Reading a nanobody interface with a Bacillaceae group-specific protein, edit by edit

The target is a group-specific protein from Bacillaceae, possibly just one domain of it: MKKYHFISRNPNISEYVGSMARWIQDNSDYSYDQVLELFTLRREQIENLFEPYPETIFHDDPAKWAELLATNWGIIQEKELEFA

The starting binder is a 125-residue nanobody (VHH): QVQLQESGGGLVQAGGSLRLSCAASGHTFIFYIVGWFRQAPGKEREFVGAIIWNSGRTSYADSVKDRFTISRDNAKNTVYLEMNNLKPEDTAVYYCAASNDVDARVGNPDGYDYWGQGTQVTVSS

Predicted starting complex, target first:
Amino acid sequence: MKKYHFISRNPNISEYVGSMARWIQDNSDYSYDQVLELFTLRREQIENLFEPYPETIFHDDPAKWAELLATNWGIIQEKELEFA
Amino acid sequence: QVQLQESGGGLVQAGGSLRLSCAASGHTFIFYIVGWFRQAPGKEREFVGAIIWNSGRTSYADSVKDRFTISRDNAKNTVYLEMNNLKPEDTAVYYCAASNDVDARVGNPDGYDYWGQGTQVTVSS
């Protein structure tokens, strides 16, 4: 059963979200399919990245948002706070 | 669009206490760090403290350590700065700021993308 097509009918958004999922796969113990299941569970947060206009987010590297979400979800370790 | 609004500032005597609030409103957004900064007249904006939104871990400038406490209320999208044992040198406009960058250095204002308008705190001697 294919799960990672659920994110969007817009192919540019689907490709961007796929790149986020690949980054998390490469930087965590999660498989690609496990990451997509998490994206489904947290769908509102994923969709909010592309509001009000997806064009704004497309200029950011998908890795930026993937790292932020994975850190907040506890999938990867929170970095030490640095002052300087 | 995310908007931050500080409240709770005012005039207080030395040794007194105040609690500032920083409420986030607008379109839902993901924060990583919320920081407090302050600026006294004729001085540069200075770091006060920060909280990591998800974990609740905090960090403070040495000048306010043990007197100020940062906390959050996720249900209200609000961060608090509780200031105790206030001193005249704490007089400043206090700003809250937020970042969605996991690599931001908490003490560097340039790492924060969203800023409130500020609230005045005046501590009389």

The site has a helical part, including target Q45, N48, L49, K64, W65, E67, L68 and N72, and a loop part, including the C-terminal tail from E78 to A84. Numbering runs sequentially along each chain, without an antibody scheme. All structures here are modeled, so read every effect on binding as a prediction rather than a measurement.

Each trial edits the current lead, meaning the best design so far, and is compared with it. That begins as the starting nanobody, which cannot be placed reliably on the target.

Trial 1. With S55→N/R57→Y/G107→L, the predicted affinity of the binder for the target falls. The edits put an amide and an aromatic ring into CDR2 and a greasy side chain into CDR3. Neither version settles into a trustworthy pose, so there are no contacts to explain the drop. The starting design stays.

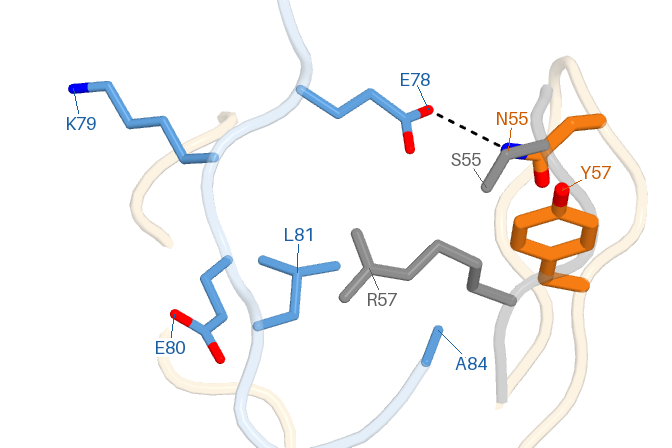
Binder edits R57→Y and S55→N beside target E78, K79, E80, L81 and A84, with old side chains gray, new ones orange and target residues blue. Each close-up shows one of several predicted models, with close polar atoms joined by dashes; the text goes by what most predictions agree on, which may be fewer bonds.

Trial 2. The R57→Y/N100→M/R105→V variant seems, by prediction, to bind less strongly than the current lead. It trades a CDR2 arginine and two polar CDR3 residues for more hydrophobic ones. Its placement is still unresolved, so the cause is unclear, and the edits are dropped.

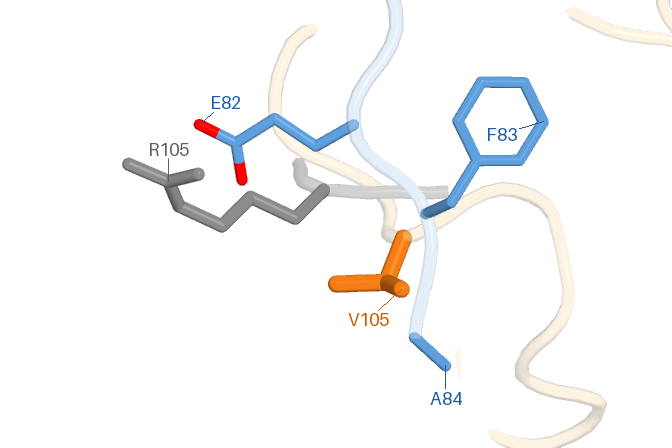
Binder edit R105→V with target E82, F83 and A84.

Trial 3. The predicted effect of D101→S/D103→Y/A104→V on target engagement is a large improvement, and a defined pose appears. In CDR3, binder Y103 hydrogen bonds to target E67 and lies against both E67 and K79. Binder V104 only grazes target E82, and S101 has no consistent partner. Removing two aspartates plausibly eases repulsion from this glutamate-rich surface, while tyrosine supplies a hydrogen-bond donor and a broad ring. The credit cannot be divided, and all three edits carry forward.

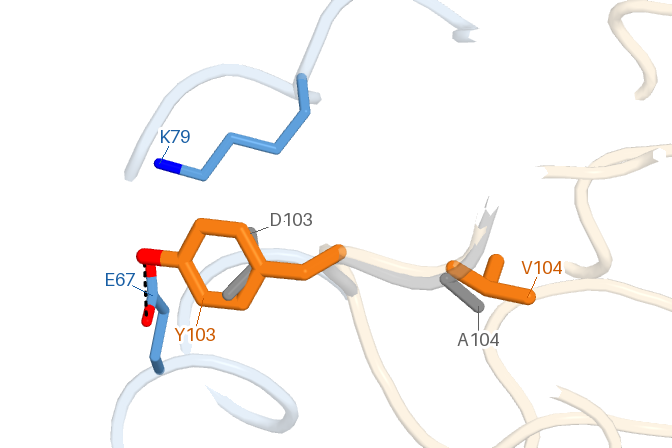
Binder edits D103→Y and A104→V with target E67 and K79.

Trial 4. I33→S/V102→L/V106→S is predicted to make the binder much less potent than the current lead. In CDR3, S106 keeps the backbone hydrogen bond to target E82 but loses valine's packing against F83. Binder L102 meets the same target residues as valine did (E67, L68, T71 and K79), and position 33 in CDR1 skims target L81 either way. Elsewhere in CDR1, F29 leaves target Q45, N48 and L49, while I30 and Y32 pick up other contacts. Lost hydrophobic cover at both ends of the site may be the cost. The lead is unchanged.

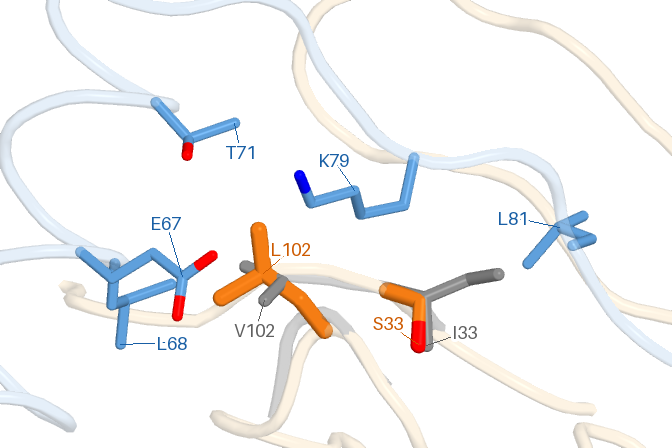
Binder edits V102→L and I33→S with target E67, L68, T71, K79 and L81.

Trial 5. Given F31→L/N54→S/N108→R, predicted binding rises. Binder R108 in CDR3 rests against target A84, where asparagine had no lasting contact, and its positive charge should suit the acidic tail. L31 in CDR1 keeps its backbone hydrogen bond to target N72. S54 in CDR2 still touches N72 but gives up asparagine's hydrogen bond. Binder F29 and I52 also lose touch with target L69 and E78, respectively, so the contacts explain the gain only in part. This variant becomes the current lead.

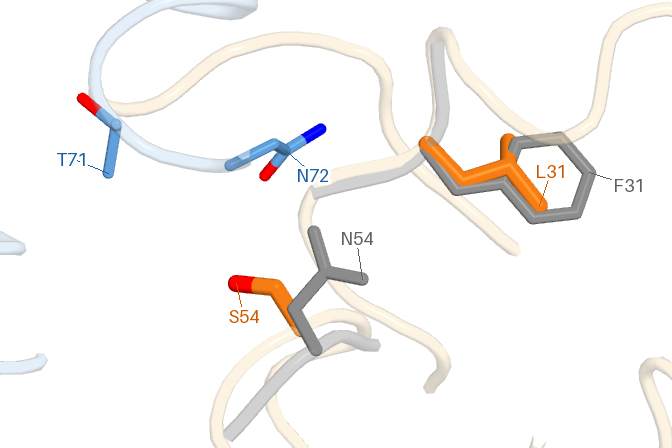
Binder edits N54→S and F31→L with target T71 and N72.

Trial 6. Versus the current lead, the I30→M/Y103→K/V104→K variant is predicted to be the weaker binder. Some contacts improve: binder M30 in CDR1 adds target L49 to its contact with W65, and K104 gains a salt bridge and a backbone hydrogen bond with target E82. But binder K103 loses tyrosine's hydrogen bond and packing with target E67, merely brushing K79 and L81, and binder V106 leaves L81. The new salt bridge may not repay those losses, and the edits are set aside.

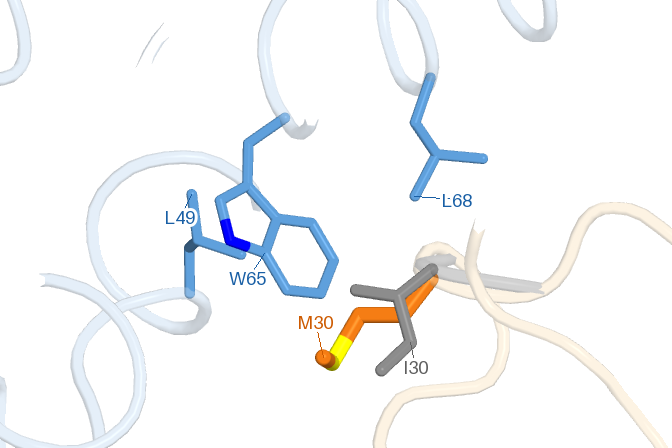
Binder edit I30→M with target L49, W65 and L68.

Trial 7. With I52→R/N100→I/Y103→R, predicted affinity falls sharply. Binder R52 in CDR2 swaps packing against target L81 for a salt bridge with E78. I100 in CDR3 still touches target W65 but cannot make asparagine's hydrogen bond to K64. Binder R103 pairs with target E67, yet also brings its positive charge close to K79, a conflict that neutral tyrosine avoids. Any of these could contribute, and none is kept from this trial.

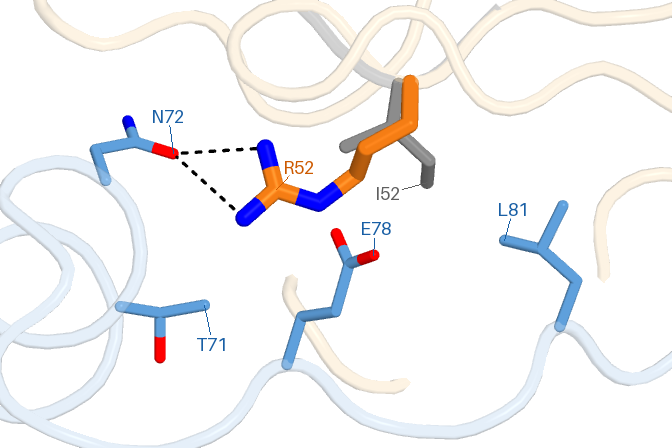
Binder edit I52→R with target T71, N72, E78 and L81.

Trial 8. The L31→Y/N100→G/V106→M variant appears in the model to bind far less strongly than the current lead. Binder M106 adds packing and a backbone hydrogen bond with target F83. However, G100 has no side chain to reach target K64 or W65, Y31 loses the backbone hydrogen bond to target N72, and binder F29 comes away from Q45, N48 and L49. A closer hold on the tail apparently cannot offset a looser one on the helices. The lead stays.

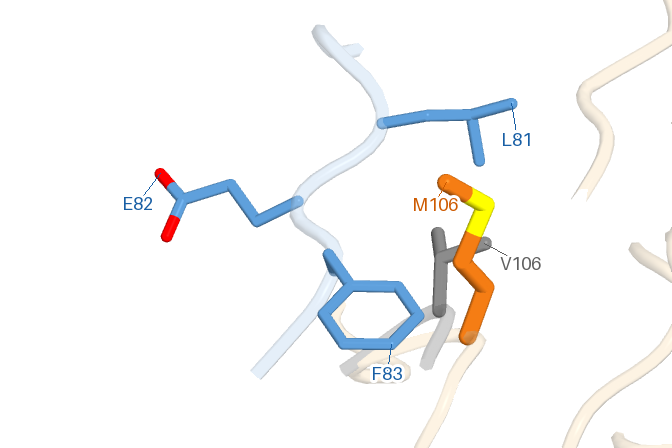
Binder edit V106→M with target L81, E82 and F83.

Trial 9. For R57→N/N100→Y/R105→L, the computed effect on target engagement is a large reduction. Binder R57 in CDR2 has a salt bridge with target E78 and a hydrogen bond to the K79 backbone, whereas the shorter, neutral N57 only hydrogen bonds to E78. Binder Y100 lies against target K64 and W65 without the hydrogen bond, and L105 adds target E82 to its contact with A84. Extra packing looks like poor compensation for these polar interactions, and the variant is discarded.

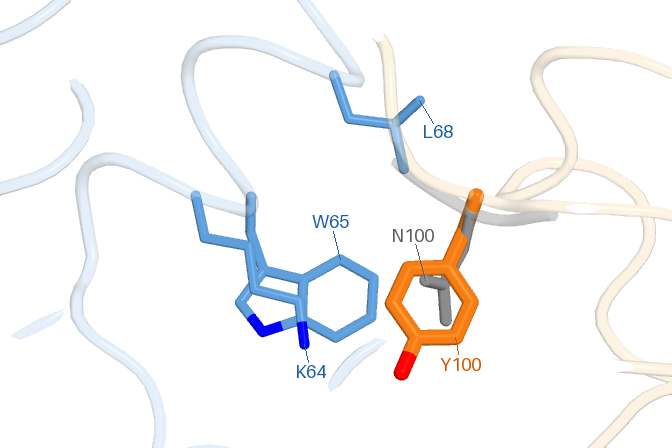
Binder edit N100→Y with target K64, W65 and L68.

Trial 10. Y103→R/V106→I/G107→V may, going by the prediction, leave the binder less potent than the current lead. Binder I106 and V107 both press against target F83, but framework residue F47 loses its own contact with that ring, so the packing is partly just reassigned. Binder R103 again bridges to target E67 while sitting near the like-charged K79, which may count against it. Nothing carries forward.

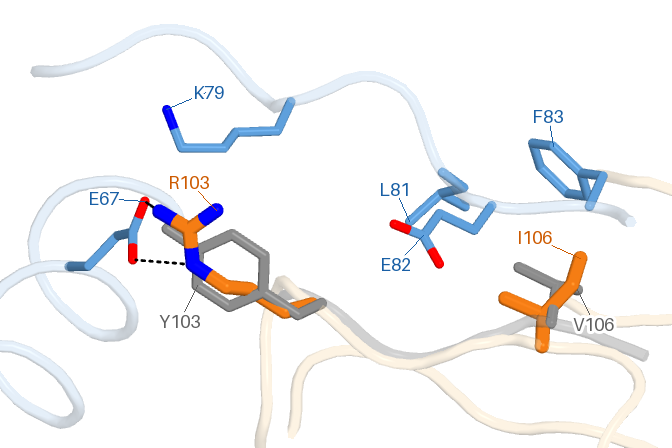
Binder edits V106→I and Y103→R with target E67, K79, L81, E82 and F83.

Trial 11. Modeled binding, given F29→H/Y103→W/G107→W, drops steeply. Binder H29, smaller and more polar than phenylalanine, keeps target Q45 and N48 but loses the hydrophobic L49. Binder W103 still hydrogen bonds to target E67, though it packs only against K79. W107 spreads over target E82, F83 and A84, while neighboring binder V106 loses both L81 and its backbone hydrogen bond with E82. The bulky ring may be disturbing the backbone pairing with the tail. The lead holds.

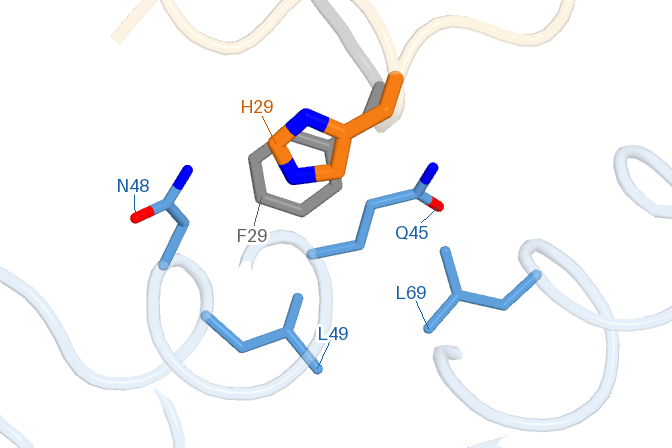
Binder edit F29→H with target Q45, N48, L49 and L69.

Trial 12. Against the current lead, the I30→T/Y103→N/V104→Q variant is expected to be the weaker binder. Binder T30 still meets target W65, and Q104 grazes target E82 just as valine does. The clear difference is N103, which has no stable contact where tyrosine engages target E67 and K79. Asparagine is probably too short to span them, although the edit is not tested alone. These edits are dropped.

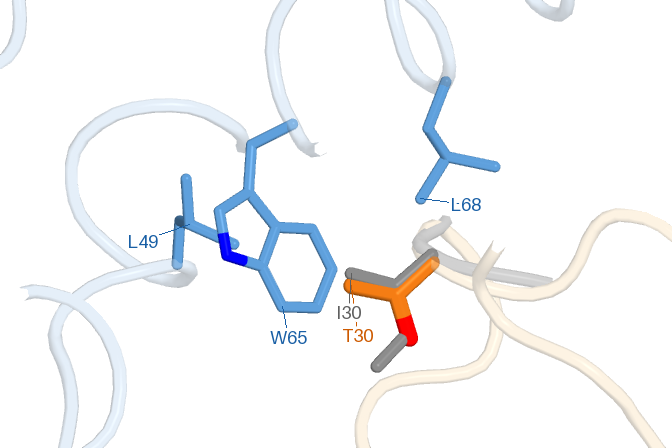
Binder edit I30→T with target L49, W65 and L68.

Trial 13. With F29→Y/I52→K/G107→N, the predicted affinity goes down. Binder Y29 hydrogen bonds to the backbone of target Q45 and L49 but stops packing against N48 and L49. Binder K52 gains a salt bridge with target E78 and a hydrogen bond to the K79 backbone, just as binder R57 loses both. N107 touches target F83 and bonds to the A84 backbone, while binder V106 leaves L81. The polar gains seem to come at the price of useful packing, and the lead is retained.

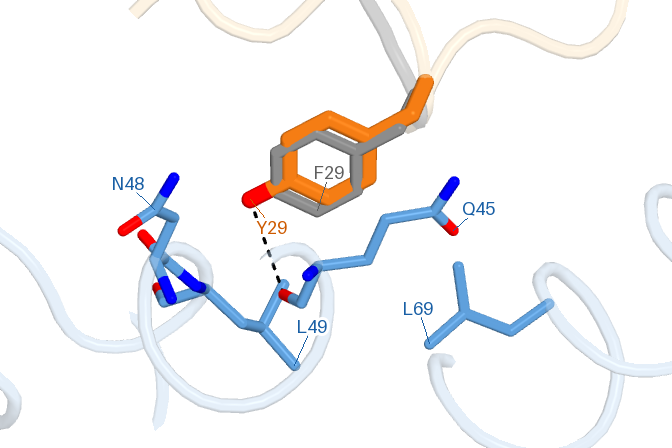
Binder edit F29→Y with target Q45, N48, L49 and L69.

Trial 14. It seems from the model that the I52→R/G111→D/Y112→W variant binds more strongly than the current lead. Binder R52 keeps isoleucine's contact with target L81 and takes over the E78 salt bridge and K79 backbone hydrogen bond from binder R57, which now pairs with target E80. Binder I33 settles against L81, and S54 and G107 gain hydrogen bonds to the backbone of target N72 and F83, respectively. CDR3 positions 111 and 112 have no persistent target contact before or after, though they could shape the loop. The same arginine appears in trial 7 with N100 and Y103 replaced, so context probably matters. All three edits join the current lead.

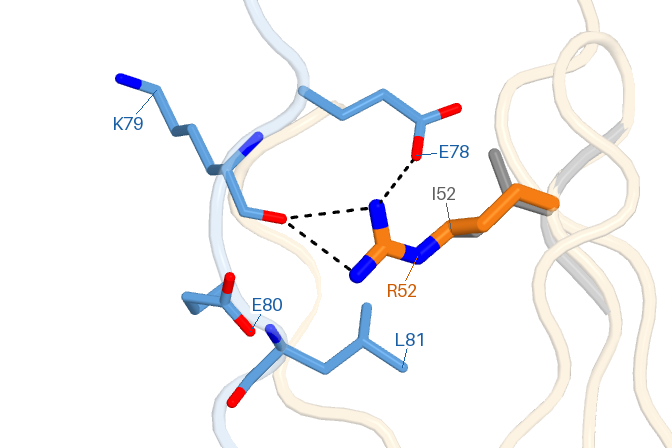
Binder edit I52→R with target E78, K79, E80 and L81.

Trial 15. The predicted effect of I30→L/R52→H/S59→N is engagement comparable to that of the current lead. Binder H52 still lies against target E78 and L81, but has a hydrogen bond to E78 in place of the salt bridge and loses the K79 backbone. Binder L30 adds target L49 and L68, and N59 in CDR2 moves closer to L81, while binder F29 loses its backbone hydrogen bond to target N72. Gains and losses may cancel, and the lead is not replaced.

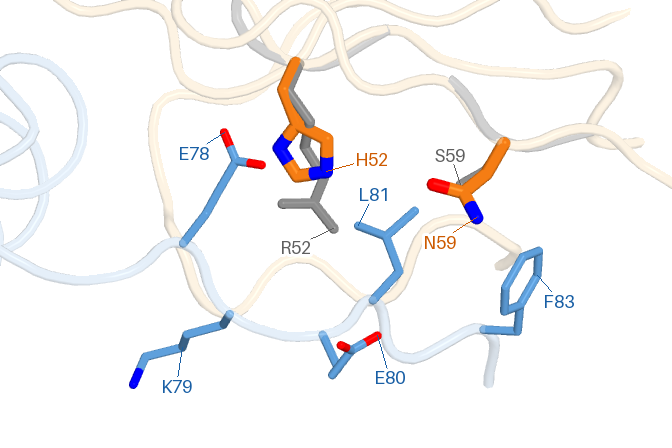
Binder edits R52→H and S59→N with target E78, K79, E80, L81 and F83.

Trial 16. L31→K/R57→Q/R108→M is expected to render the binder far less potent, and the variant can no longer be placed with confidence. In the current lead, binder L31 bonds through its backbone to target N72, R57 pairs with target E80, and R108 rests against A84. Losing two arginines near the acidic tail is a plausible cause, but there are no new contacts to check that against. The edits are discarded.

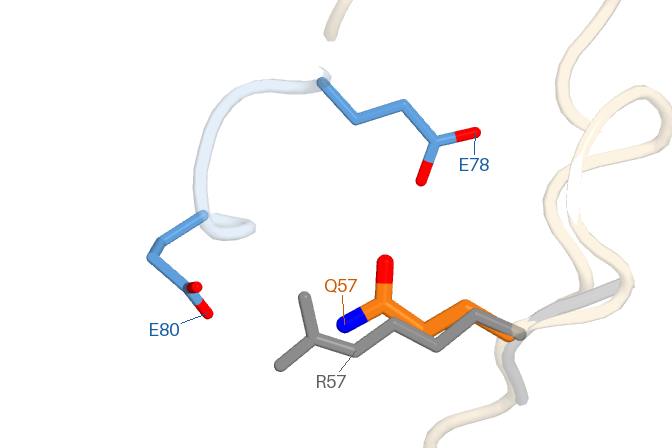
Binder edit R57→Q with target E78 and E80, the variant overlaid on the earlier design's pose.

Trial 17. Given L31→Q/N100→V/V104→K, predicted binding drops heavily, again leaving no dependable pose. Valine cannot supply binder N100's hydrogen bond to target K64, and V104 has little contact with target E82 to lose. Binder L31 bonds through its backbone, so its contacts do not show why the side chain should matter. The cause remains uncertain, and the lead stays.

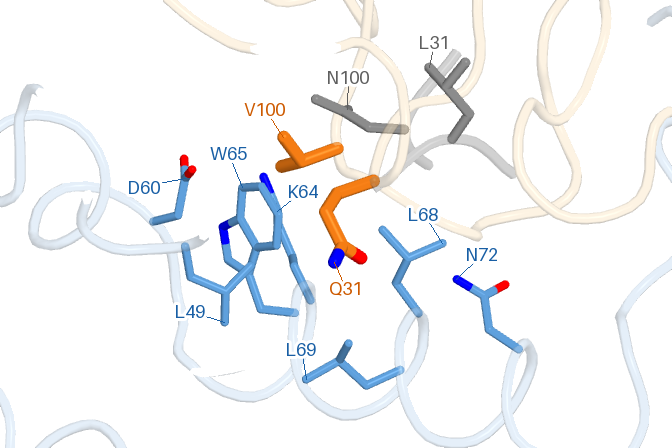
Binder edits N100→V and L31→Q with target L49, D60, K64, W65, L68, L69 and N72.

Trial 18. Versus the current lead, the Y32→S/R57→Q/R108→Y variant is predicted to be much the weaker binder. In CDR1, little S32 hardly reaches target L68, which the tyrosine ring covers. Binder Q57 loses the salt bridge with target E80, while Y108 keeps the contact with A84. Binder S54 shifts from target N72 to E78, and V106 leaves L81. Lost packing and lost charge pairing probably both contribute, and the edits are not kept.

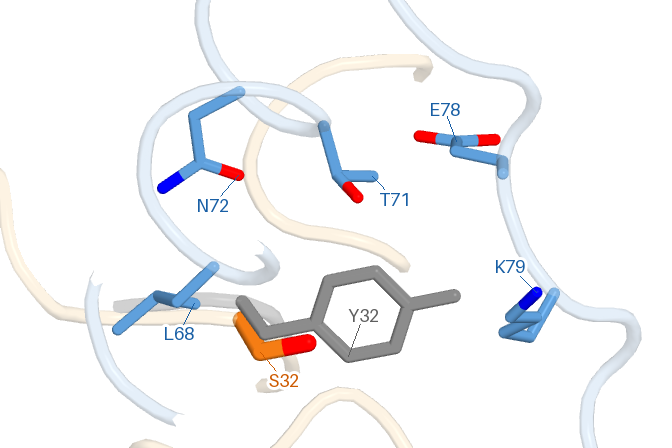
Binder edit Y32→S with target L68, T71, N72, E78 and K79.

The best design overall is the one from trial 14, which also carries the edits from trials 3 and 5. It has a confidently modeled interface and is predicted to bind far better than the start: QVQLQESGGGLVQAGGSLRLSCAASGHTFILYIVGWFRQAPGKEREFVGAIRWSSGRTSYADSVKDRFTISRDNAKNTVYLEMNNLKPEDTAVYYCAASNSVYVRVGRPDDWDYWGQGTQVTVSS

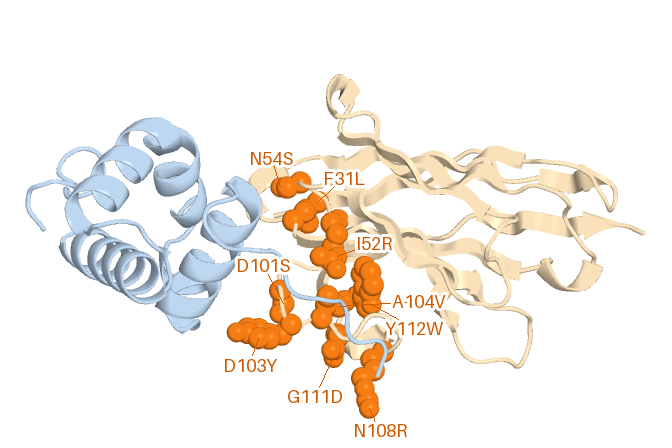
The whole final complex, with the target pale blue, the binder pale orange and side chains that differ from the start as orange spheres.

So what does this target want? Edits always come in groups here, so each preference is an inference. On the helices, the predictions favor a nonpolar ring at binder position 29 against target Q45, N48 and L49, an aliphatic residue at 30 beside W65, and tyrosine at 32 over L68, with binder L31 and S54 meeting target N72. In CDR3 they favor a small amide at 100 to hydrogen bond with target K64, valine at 102 against E67, L68 and K79, and neutral tyrosine at 103 spanning E67 and K79. Every variant replacing N100 or Y103 is predicted to bind less well.

Along the tail, the predictions favor arginines at binder 52 and 57 for target E78 and E80, though histidine at 52 is tolerated in one combination. They also favor hydrophobic cover of target L81 and F83 by binder I33, F47 and V106, backbone pairing of V106 and G107 with target E82 and F83, and binder R105 and R108 beside A84. They argue against aspartates at binder 101 and 103, positive charge at 103 next to target K79, bulk at 107, and any added contact that costs the existing hold on the helices or the tail.